The starting design is an antibody Fv set against the strands and loops of a DUF6894 domain-containing protein from Lichenibacterium. Its heavy chain (HC) makes most of the contacts, helped by the light chain (LC).

Target: MPRYFFHRTDGDFDPDREGTELPNLNAARLEAIRYAAETVKDSPDQIWSSTPFRIEVSDDTGMLLSTVIILEIEAPAARGLRGSQVPDFAGR

Starting design: VH: QVQLRESGPGLVKPSQTLSLTCTVSGDSVTSSGYFWNWIRQRPGRGLEWIGYIHSSGGTKYNPSLRSRIAISLETAKNQLSLRLSSVSAADTAIYYCARAGVAGVDDEYHIYLDFWGQGTLVTVSS VL: DIQMTQSPSSLSASVGDRVTITCRASHNISNFLNWYQQKPGKAPKLLIYAASNLHSGVPSRFSGSGSRTDFTLTISSLQPEDFAAYYCQQDKSSSWTFGQGTRLEIK

Computed backbone of the complex, before any changes:
């Protein structure tokens, strides 16, 4: 079975060193979606980091095969409704 | 053929911020799977890894320097940058940018610095 | 941090000699070990990745071996262009570290 690598970006970069054997790319795409969902479920505020949350699927040569991105986009009209103690995230 | 070239001021005063850029040609800084690194070599010393930025925008920094480092990509110019704040004479070094490539070996994801810039000397002196 | 210690710090050798340089990691790094060559005034060049894999274009007289904590770079028959500094580097942890270097000089 092919081996796929599931790299996580959440401000920091966390490479998958071991990878996972899966039958095909569609299985890897579903696994990436599951991984992204489970990770964000445990810490949803991490999608507010300085870079978009993403899981990137690659082969053993580093070739990108699929990307899962989770974004929350605040409407411009809502910006004055956040309260006074948390303006923009740091580094912006 | 990928090429990297560092640029920036050769002299920086103590307590200021050191700012360097690395211009990449022959490939894109957003090409997937690459790590864009800064490494330095202080006089009479070996190599010290400063940190990287991955093509995704995620970073990792040397813990001993972490509070003073910012590495970023300038994708429109195909560049990466280093900012090192509050410099002292201990920060005098040759600064290199380098690409890290990847390979699967024994079913594990290996990372290695396969292309290096020529280096630029930065001196911190009043 | 994973500390990388090279031995010897320097050595003198003659053209044609077999040279061995060692690198010891403070923690098990499996085969996550790379070797670099640096000539005076030049940037480092990758020689070996994953402990034993020759990078493209590196002469076959270079070889790497070892795993876990103990690694060896060997030059089977030293050539004039091999007089340089050599560095090991681990990519196992999230903070990459280099050995202190080994300077190989002509005898």
């Amino acid at each position: 079975m092919p081996r796929y690598f599931f790299h996580r970006t959440d401000g920091d970069f966390d490479p998958d060193r071991e990878g996972t054997e899966l039958p095909n790319l569609n299985a890897a795409r579903l696994e990436a979606i599951r991984y992204a969902a489970e990770t964000v479920k445990d810490s949803p505020d991490q999608i507010w980091s300085s870079t978009p949350f993403r899981i990137e699927v690659s082969d053993d040569t580093g070739m990108l095969l699929s990307t899962v991105i989770i974004l929350e986009i605040e409407a411009p009209a809502a910006r004055g409704l956040r309260g006074s103690q948390v303006p923009d995230f740091a580094g912006r | 053929q990928v090429q990297l070239r560092e640029s920036g001021p050769g002299l920086v005063k103590p307590s200021q911020t050191l700012s360097l850029t690395c211009t990449v040609s022959g490939d894109s800084v957003t090409s997937s799977g690459y790590f864009w690194n800064w490494i330095r070599q202080r006089p009479g010393r070996g190599l010290e890894w400063i940190g990287y930025i991955h093509s995704s925008g995620g970073t990792k920094y040397n813990p001993s320097l972490r509070s003073r480092i910012a590495i970023s990509l300038e994708t429109a110019k195909n560049q990466l940058s280093l900012r090192l704040s509050s410099v002292s004479a201990a920060d005098t070094a040759i600064y290199y940018c380098a690409r890290a490539g990847v390979a699967g070996v024994d079913d594990e994801y290996h990372i290695y610095l396969d292309f290096w810039g020529q280096g630029t000397l930065v001196t911190v002196s009043s | 941090d994973i500390q990388m210690t090279q031995s010897p710090s320097s050595l003198s050798a003659s053209v044609g000699d077999r040279v061995t340089i060692t690198c010891r990691a403070s923690h098990n790094i499996s085969n996550f070990l790379n070797w670099y060559q640096q000539k005076p005034g030049k940037a480092p060049k990758l020689l070996i990745y994953a402990a034993s894999n020759l990078h493209s274009g590196v002469p076959s007289r270079f070889s790497g071996s070892g795993s876990r904590t103990d690694f060896t770079l060997t030059i089977s028959s030293l050539q004039p262009e091999d007089f340089a500094a050599y560095y090991c580097q681990q990519d196992k942890s999230s903070s990459w570290t280099f050995g202190q270097g080994t300077r190989l000089e002509i005898k």

Binder residues carry HC or LC, unprefixed residues are the target's, and numbering is sequential along each chain. HC F35, HC Y52 and HC H54 surround F13, while HC Y109, LC F32 and LC D91 gather at R17. Salt bridges link HC K60 and HC R66 to D12, and HC D107 to R3. All structures and outcomes here are predictions, untested by experiment. Each round modifies the best design so far, called the reference.

Q: Suppose G to W at HC position 58 were introduced. What would happen to binding?

A: It would probably weaken greatly. The glycine only grazes T9, G11, D12 and F13, and the variant has no reliable pose. There may be too little room for an indole ring.

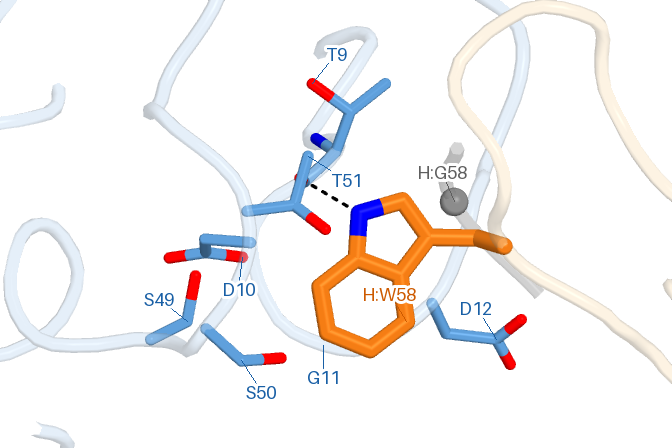
G to W at HC 58, with the old side chain gray, the new orange, and target residues including T9, G11 and D12 blue. Dashes in these pictures mark polar contacts in a single prediction; the text goes by what most predictions agree on, which may be fewer bonds.

Q: Is S to G at HC position 56 neutral for binding?

A: No, it is predicted to be detrimental. Serine hydrogen-bonds to T9. The variant's placement is uncertain, but losing the hydroxyl is a plausible cost.

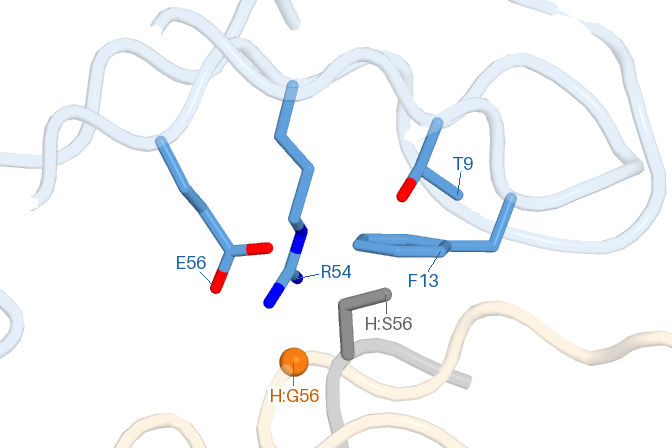
S to G at HC 56, with T9, R54 and E56.

Q: In what direction, if any, would S to Y at HC position 32 plus I to P at HC position 111 move binding?

A: Downward, by prediction. The serine hydrogen-bonds to the L64 backbone, and the isoleucine brushes P15 and R17. Without a dependable pose, neither substitution can be singled out.

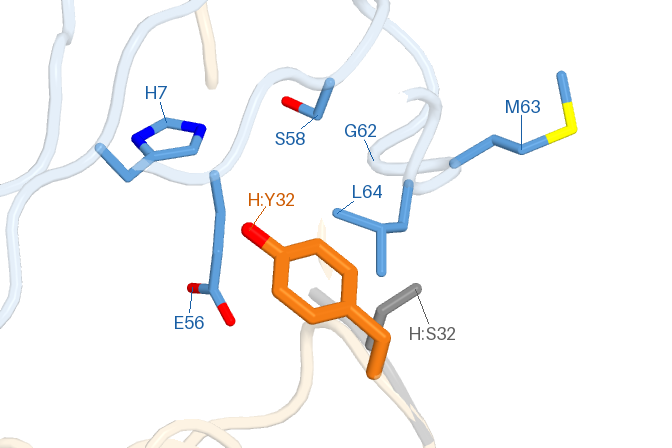
S to Y at HC 32, with G62, M63 and L64.

Q: What's the effect of S to V at HC position 32?

A: Negative, as modelled. Valine still rests against L64 but loses the hydrogen bond to its backbone, suggesting that the polar link matters.

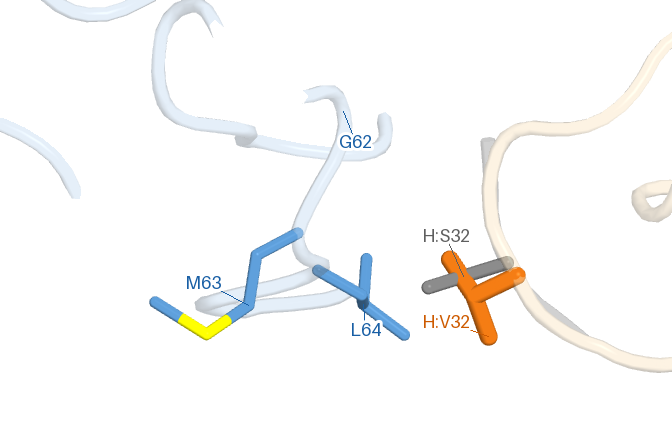
S to V at HC 32, with G62, M63 and L64.

Q: How does S to T at HC position 56 look for binding?

A: Promising: predicted binding improves, and this becomes the reference. The hydrogen bond to T9 gives way to one with E56 and another from threonine's backbone to R54. Threonine also nestles against E56, perhaps helped by its extra methyl group. Elsewhere, HC S32 gains contacts with G62 and M63.

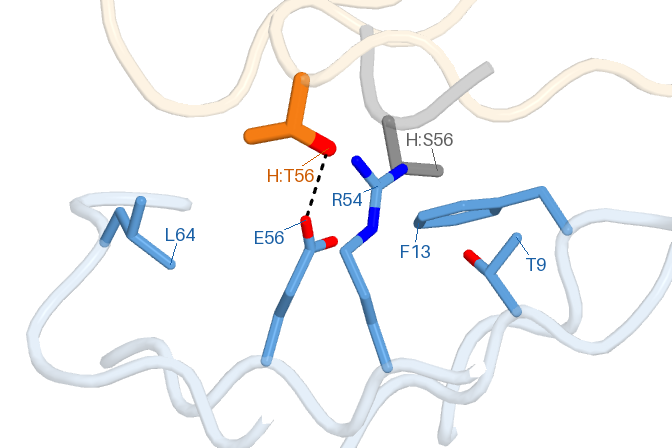
S to T at HC 56, with T9, R54 and E56.

Q: How does D to S at HC position 107 alter recognition of the target?

A: Predicted recognition worsens sharply. Serine still touches R3 but cannot form the salt bridge. That attraction apparently outweighs any repulsion between the aspartate and nearby E21.

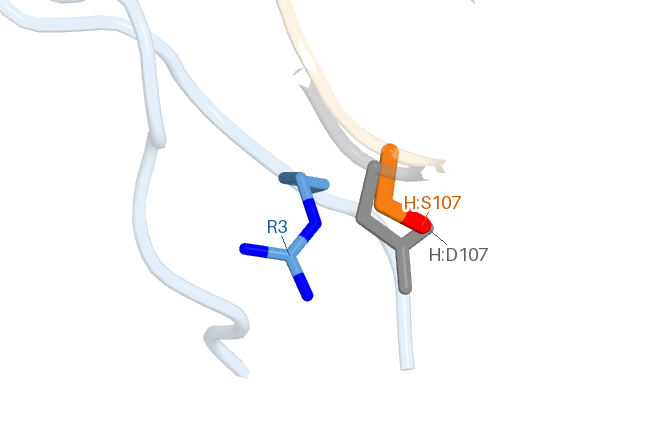
D to S at HC 107, with R3.

Q: Suppose G to Y at HC position 57 and F to I at LC position 32 were introduced. What would happen?

A: Binding would probably weaken greatly. The glycine merely skims R54, whereas tyrosine lies against F13 and E56; isoleucine keeps phenylalanine's contact with R17. However, HC S32 and HC G33 lose their hydrogen bonds to G62, so the pair may unsettle a neighbouring loop.

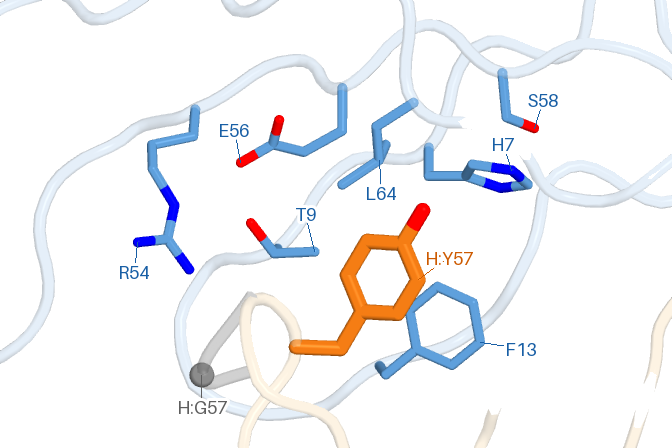
G to Y at HC 57, with F13, R54 and E56.

Q: Is G to L at HC position 58 plus D to S at HC position 107 neutral?

A: No, it is predicted to be highly detrimental. No trustworthy pose emerges. The serine alone already forfeits the R3 salt bridge, so leucine's share is unknown.

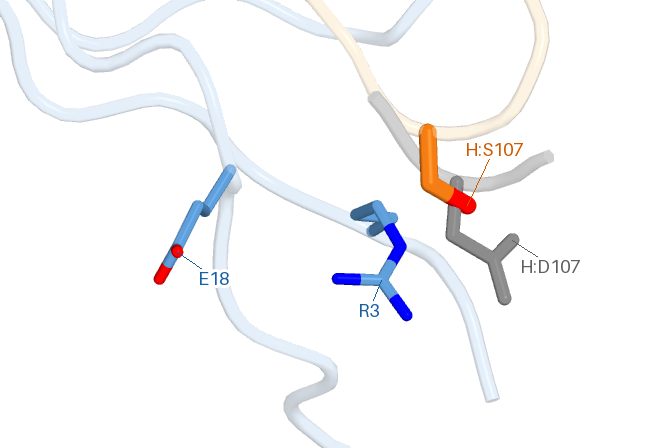
D to S at HC 107, with R3 and E18.

Q: In what direction, if any, would E to I at HC position 108 move binding?

A: Downward, as computed. Glutamate has only glancing contact with F5 and R17, while isoleucine leans on E18. These contacts do not readily explain the decline.

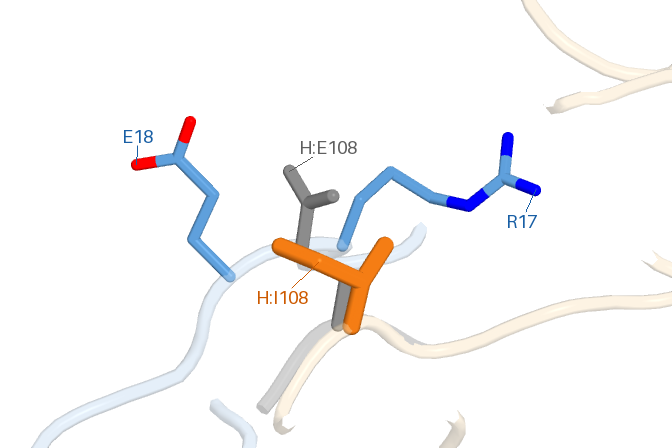
E to I at HC 108, with R17 and E18.

Q: What's the effect of F to Y at LC position 32?

A: Negative, by prediction. Both rings lie against R17. HC E108 comes near the like-charged E18, but the cause remains unclear.

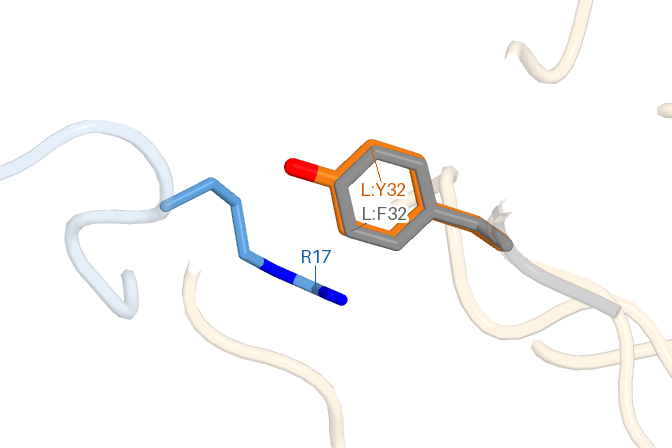
F to Y at LC 32, with R17.

Q: How do F to Y at HC position 35 and D to P at LC position 91 look?

A: Very poor: predicted binding deteriorates steeply, and the pose is unresolved. In the reference, the phenylalanine meets F13 and the aspartate forms a salt bridge with R17. Proline cannot supply that charge, though either substitution could be responsible.

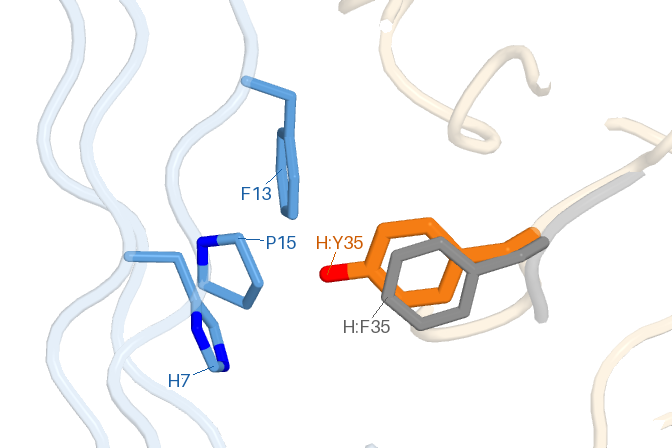
F to Y at HC 35, overlaid on the earlier pose, with H7, F13 and P15.

Q: How do F to D at HC position 35 and D to E at HC position 107 alter recognition?

A: Modelled recognition worsens greatly, leaving no reliable pose. One substitution replaces a ring beside F13 with a charge, and the other lengthens the acid paired with R3. Either might spoil the fit.

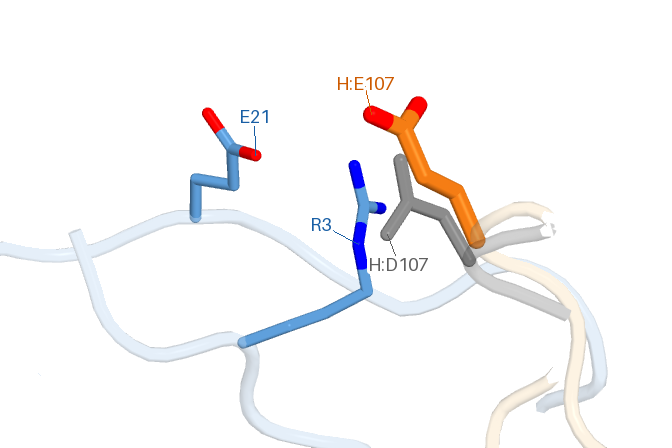
D to E at HC 107, with R3 and E21.

Q: Suppose S to D at HC position 32 and L to I at HC position 113 were introduced. What would happen?

A: Binding would likely improve, and both join the reference. Aspartate keeps the hydrogen bond to the L64 backbone and sits against L64 as well as M63, although the bond to G62 disappears, as does that between HC Y109 and H7. HC 113 makes no lasting target contact before or after, but could act indirectly, so the credit belongs to the pair.

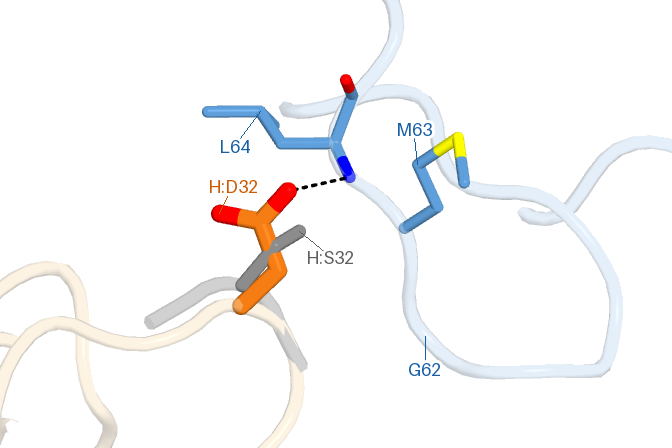
S to D at HC 32, with G62, M63 and L64.

Q: Is F to W at LC position 32 neutral?

A: No, it is expected to be detrimental. Tryptophan still meets R17, but the salt bridge between HC D107 and R3 is lost. The larger ring may shift the interface.

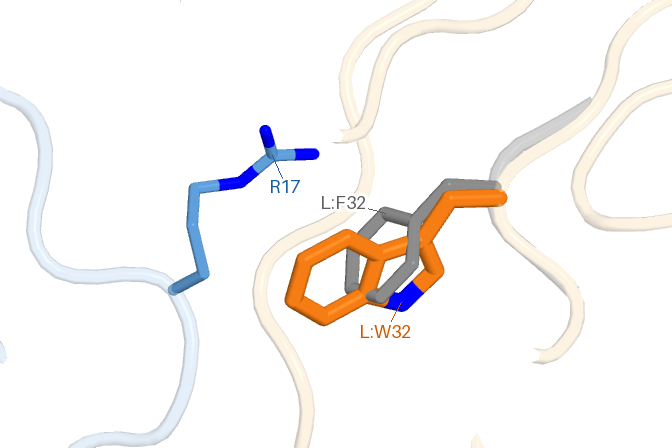
F to W at LC 32, with R17.

Q: In what direction, if any, would G to S at HC position 57 move binding?

A: Far downward, by prediction. Glycine scarcely reaches R54, and the variant cannot be placed with confidence. The loop may need a backbone shape that glycine adopts most easily.

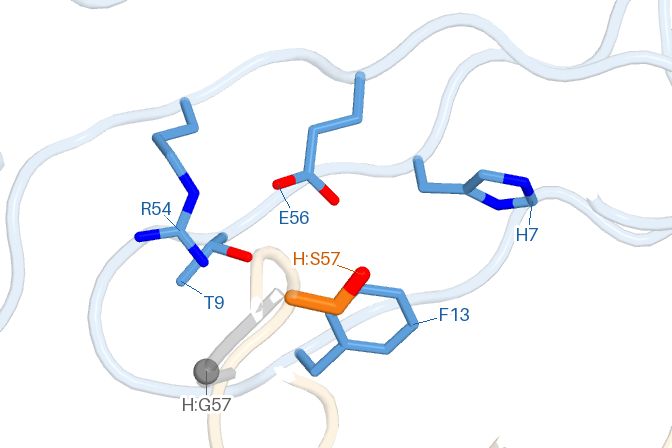
G to S at HC 57, overlaid on the earlier pose, with F13, R54 and E56.

Q: What's the effect of D to Q at HC position 107 plus Y to Q at HC position 109?

A: Negative, as modelled. The R3 salt bridge becomes a hydrogen bond. HC Q109 keeps the F5 contact and backbone bonds to R17, and adds a bond to the D59 backbone, but loses tyrosine's packing against H7, R17 and G62. Both substitutions may contribute.

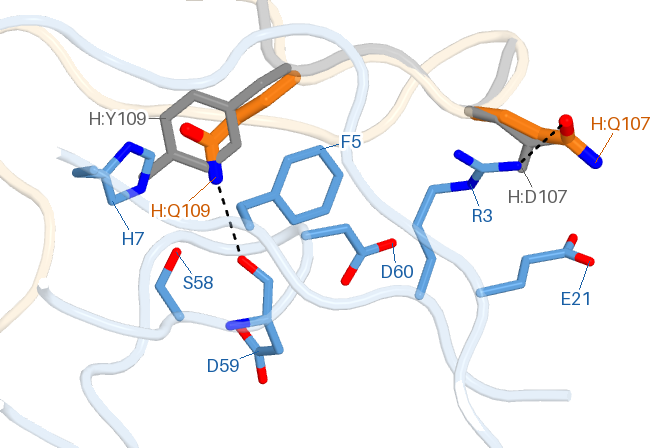
D to Q at HC 107 and Y to Q at HC 109, with R3, F5, H7 and D59.

Q: How do T to G at HC position 59 and F to V at LC position 32 look?

A: Poor: predicted binding deteriorates. Glycine preserves the backbone hydrogen bond with F13, but valine hardly reaches R17. Salt bridges from HC K60 to D12 and HC D107 to R3 also vanish, which may add to the pair's cost.

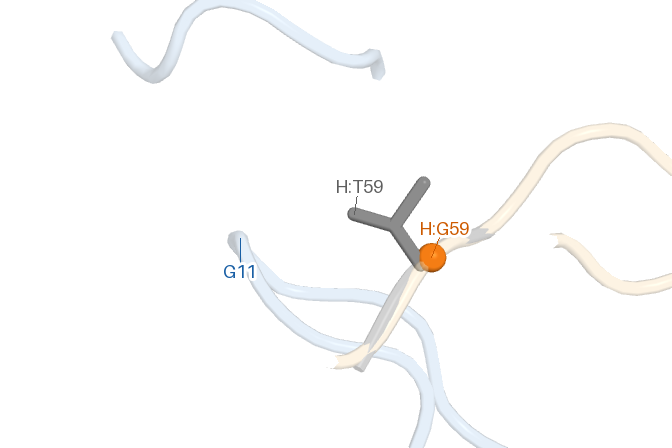
T to G at HC 59, with G11.

Q: How do E to W at HC position 108 and D to W at LC position 91 alter recognition?

A: Predicted recognition worsens severely, with no settled pose. The pair removes a like charge near E18, but also the acid bridging to R17. That loss or the added bulk could explain it.

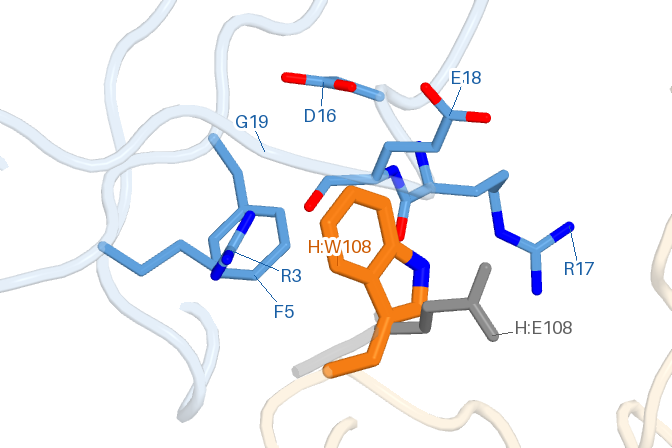
E to W at HC 108, overlaid on the earlier pose, with F5, R17 and E18.

The best design overall carries three HC substitutions: S to D at position 32, S to T at position 56 and L to I at position 113. It is predicted to bind far better than the start, with a confidently modelled interface.

Final design: VH: QVQLRESGPGLVKPSQTLSLTCTVSGDSVTSDGYFWNWIRQRPGRGLEWIGYIHSTGGTKYNPSLRSRIAISLETAKNQLSLRLSSVSAADTAIYYCARAGVAGVDDEYHIYIDFWGQGTLVTVSS VL: DIQMTQSPSSLSASVGDRVTITCRASHNISNFLNWYQQKPGKAPKLLIYAASNLHSGVPSRFSGSGSRTDFTLTISSLQPEDFAAYYCQQDKSSSWTFGQGTRLEIK

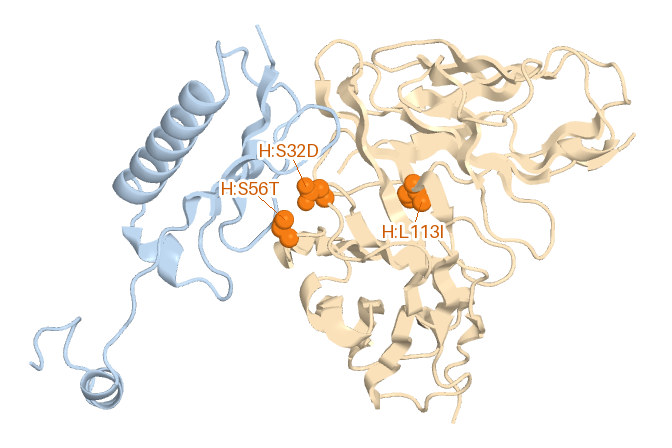
The final complex, target pale blue and binder pale orange, with side chains that differ from the start as orange spheres.

The predictions favor a binder that matches this target's charges: aspartate at HC 107 for R3 and at LC 91 for R17, with basic HC K60 and HC R66 facing D12. Rings supply much of the packing, with HC F35, HC Y52 and HC H54 around F13, HC Y109 across F5, H7 and R17, and LC F32 against R17. Small polar side chains suit HC 56, where threonine reaches E56, and apparently HC 32, where aspartate bonds to the L64 backbone.

They disfavor replacing the glycines at HC 57 and HC 58, removing the acids that face arginines, putting hydrophobic side chains at HC 32 or HC 108, and exchanging LC F32 for a larger ring or, less certainly, an aliphatic side chain.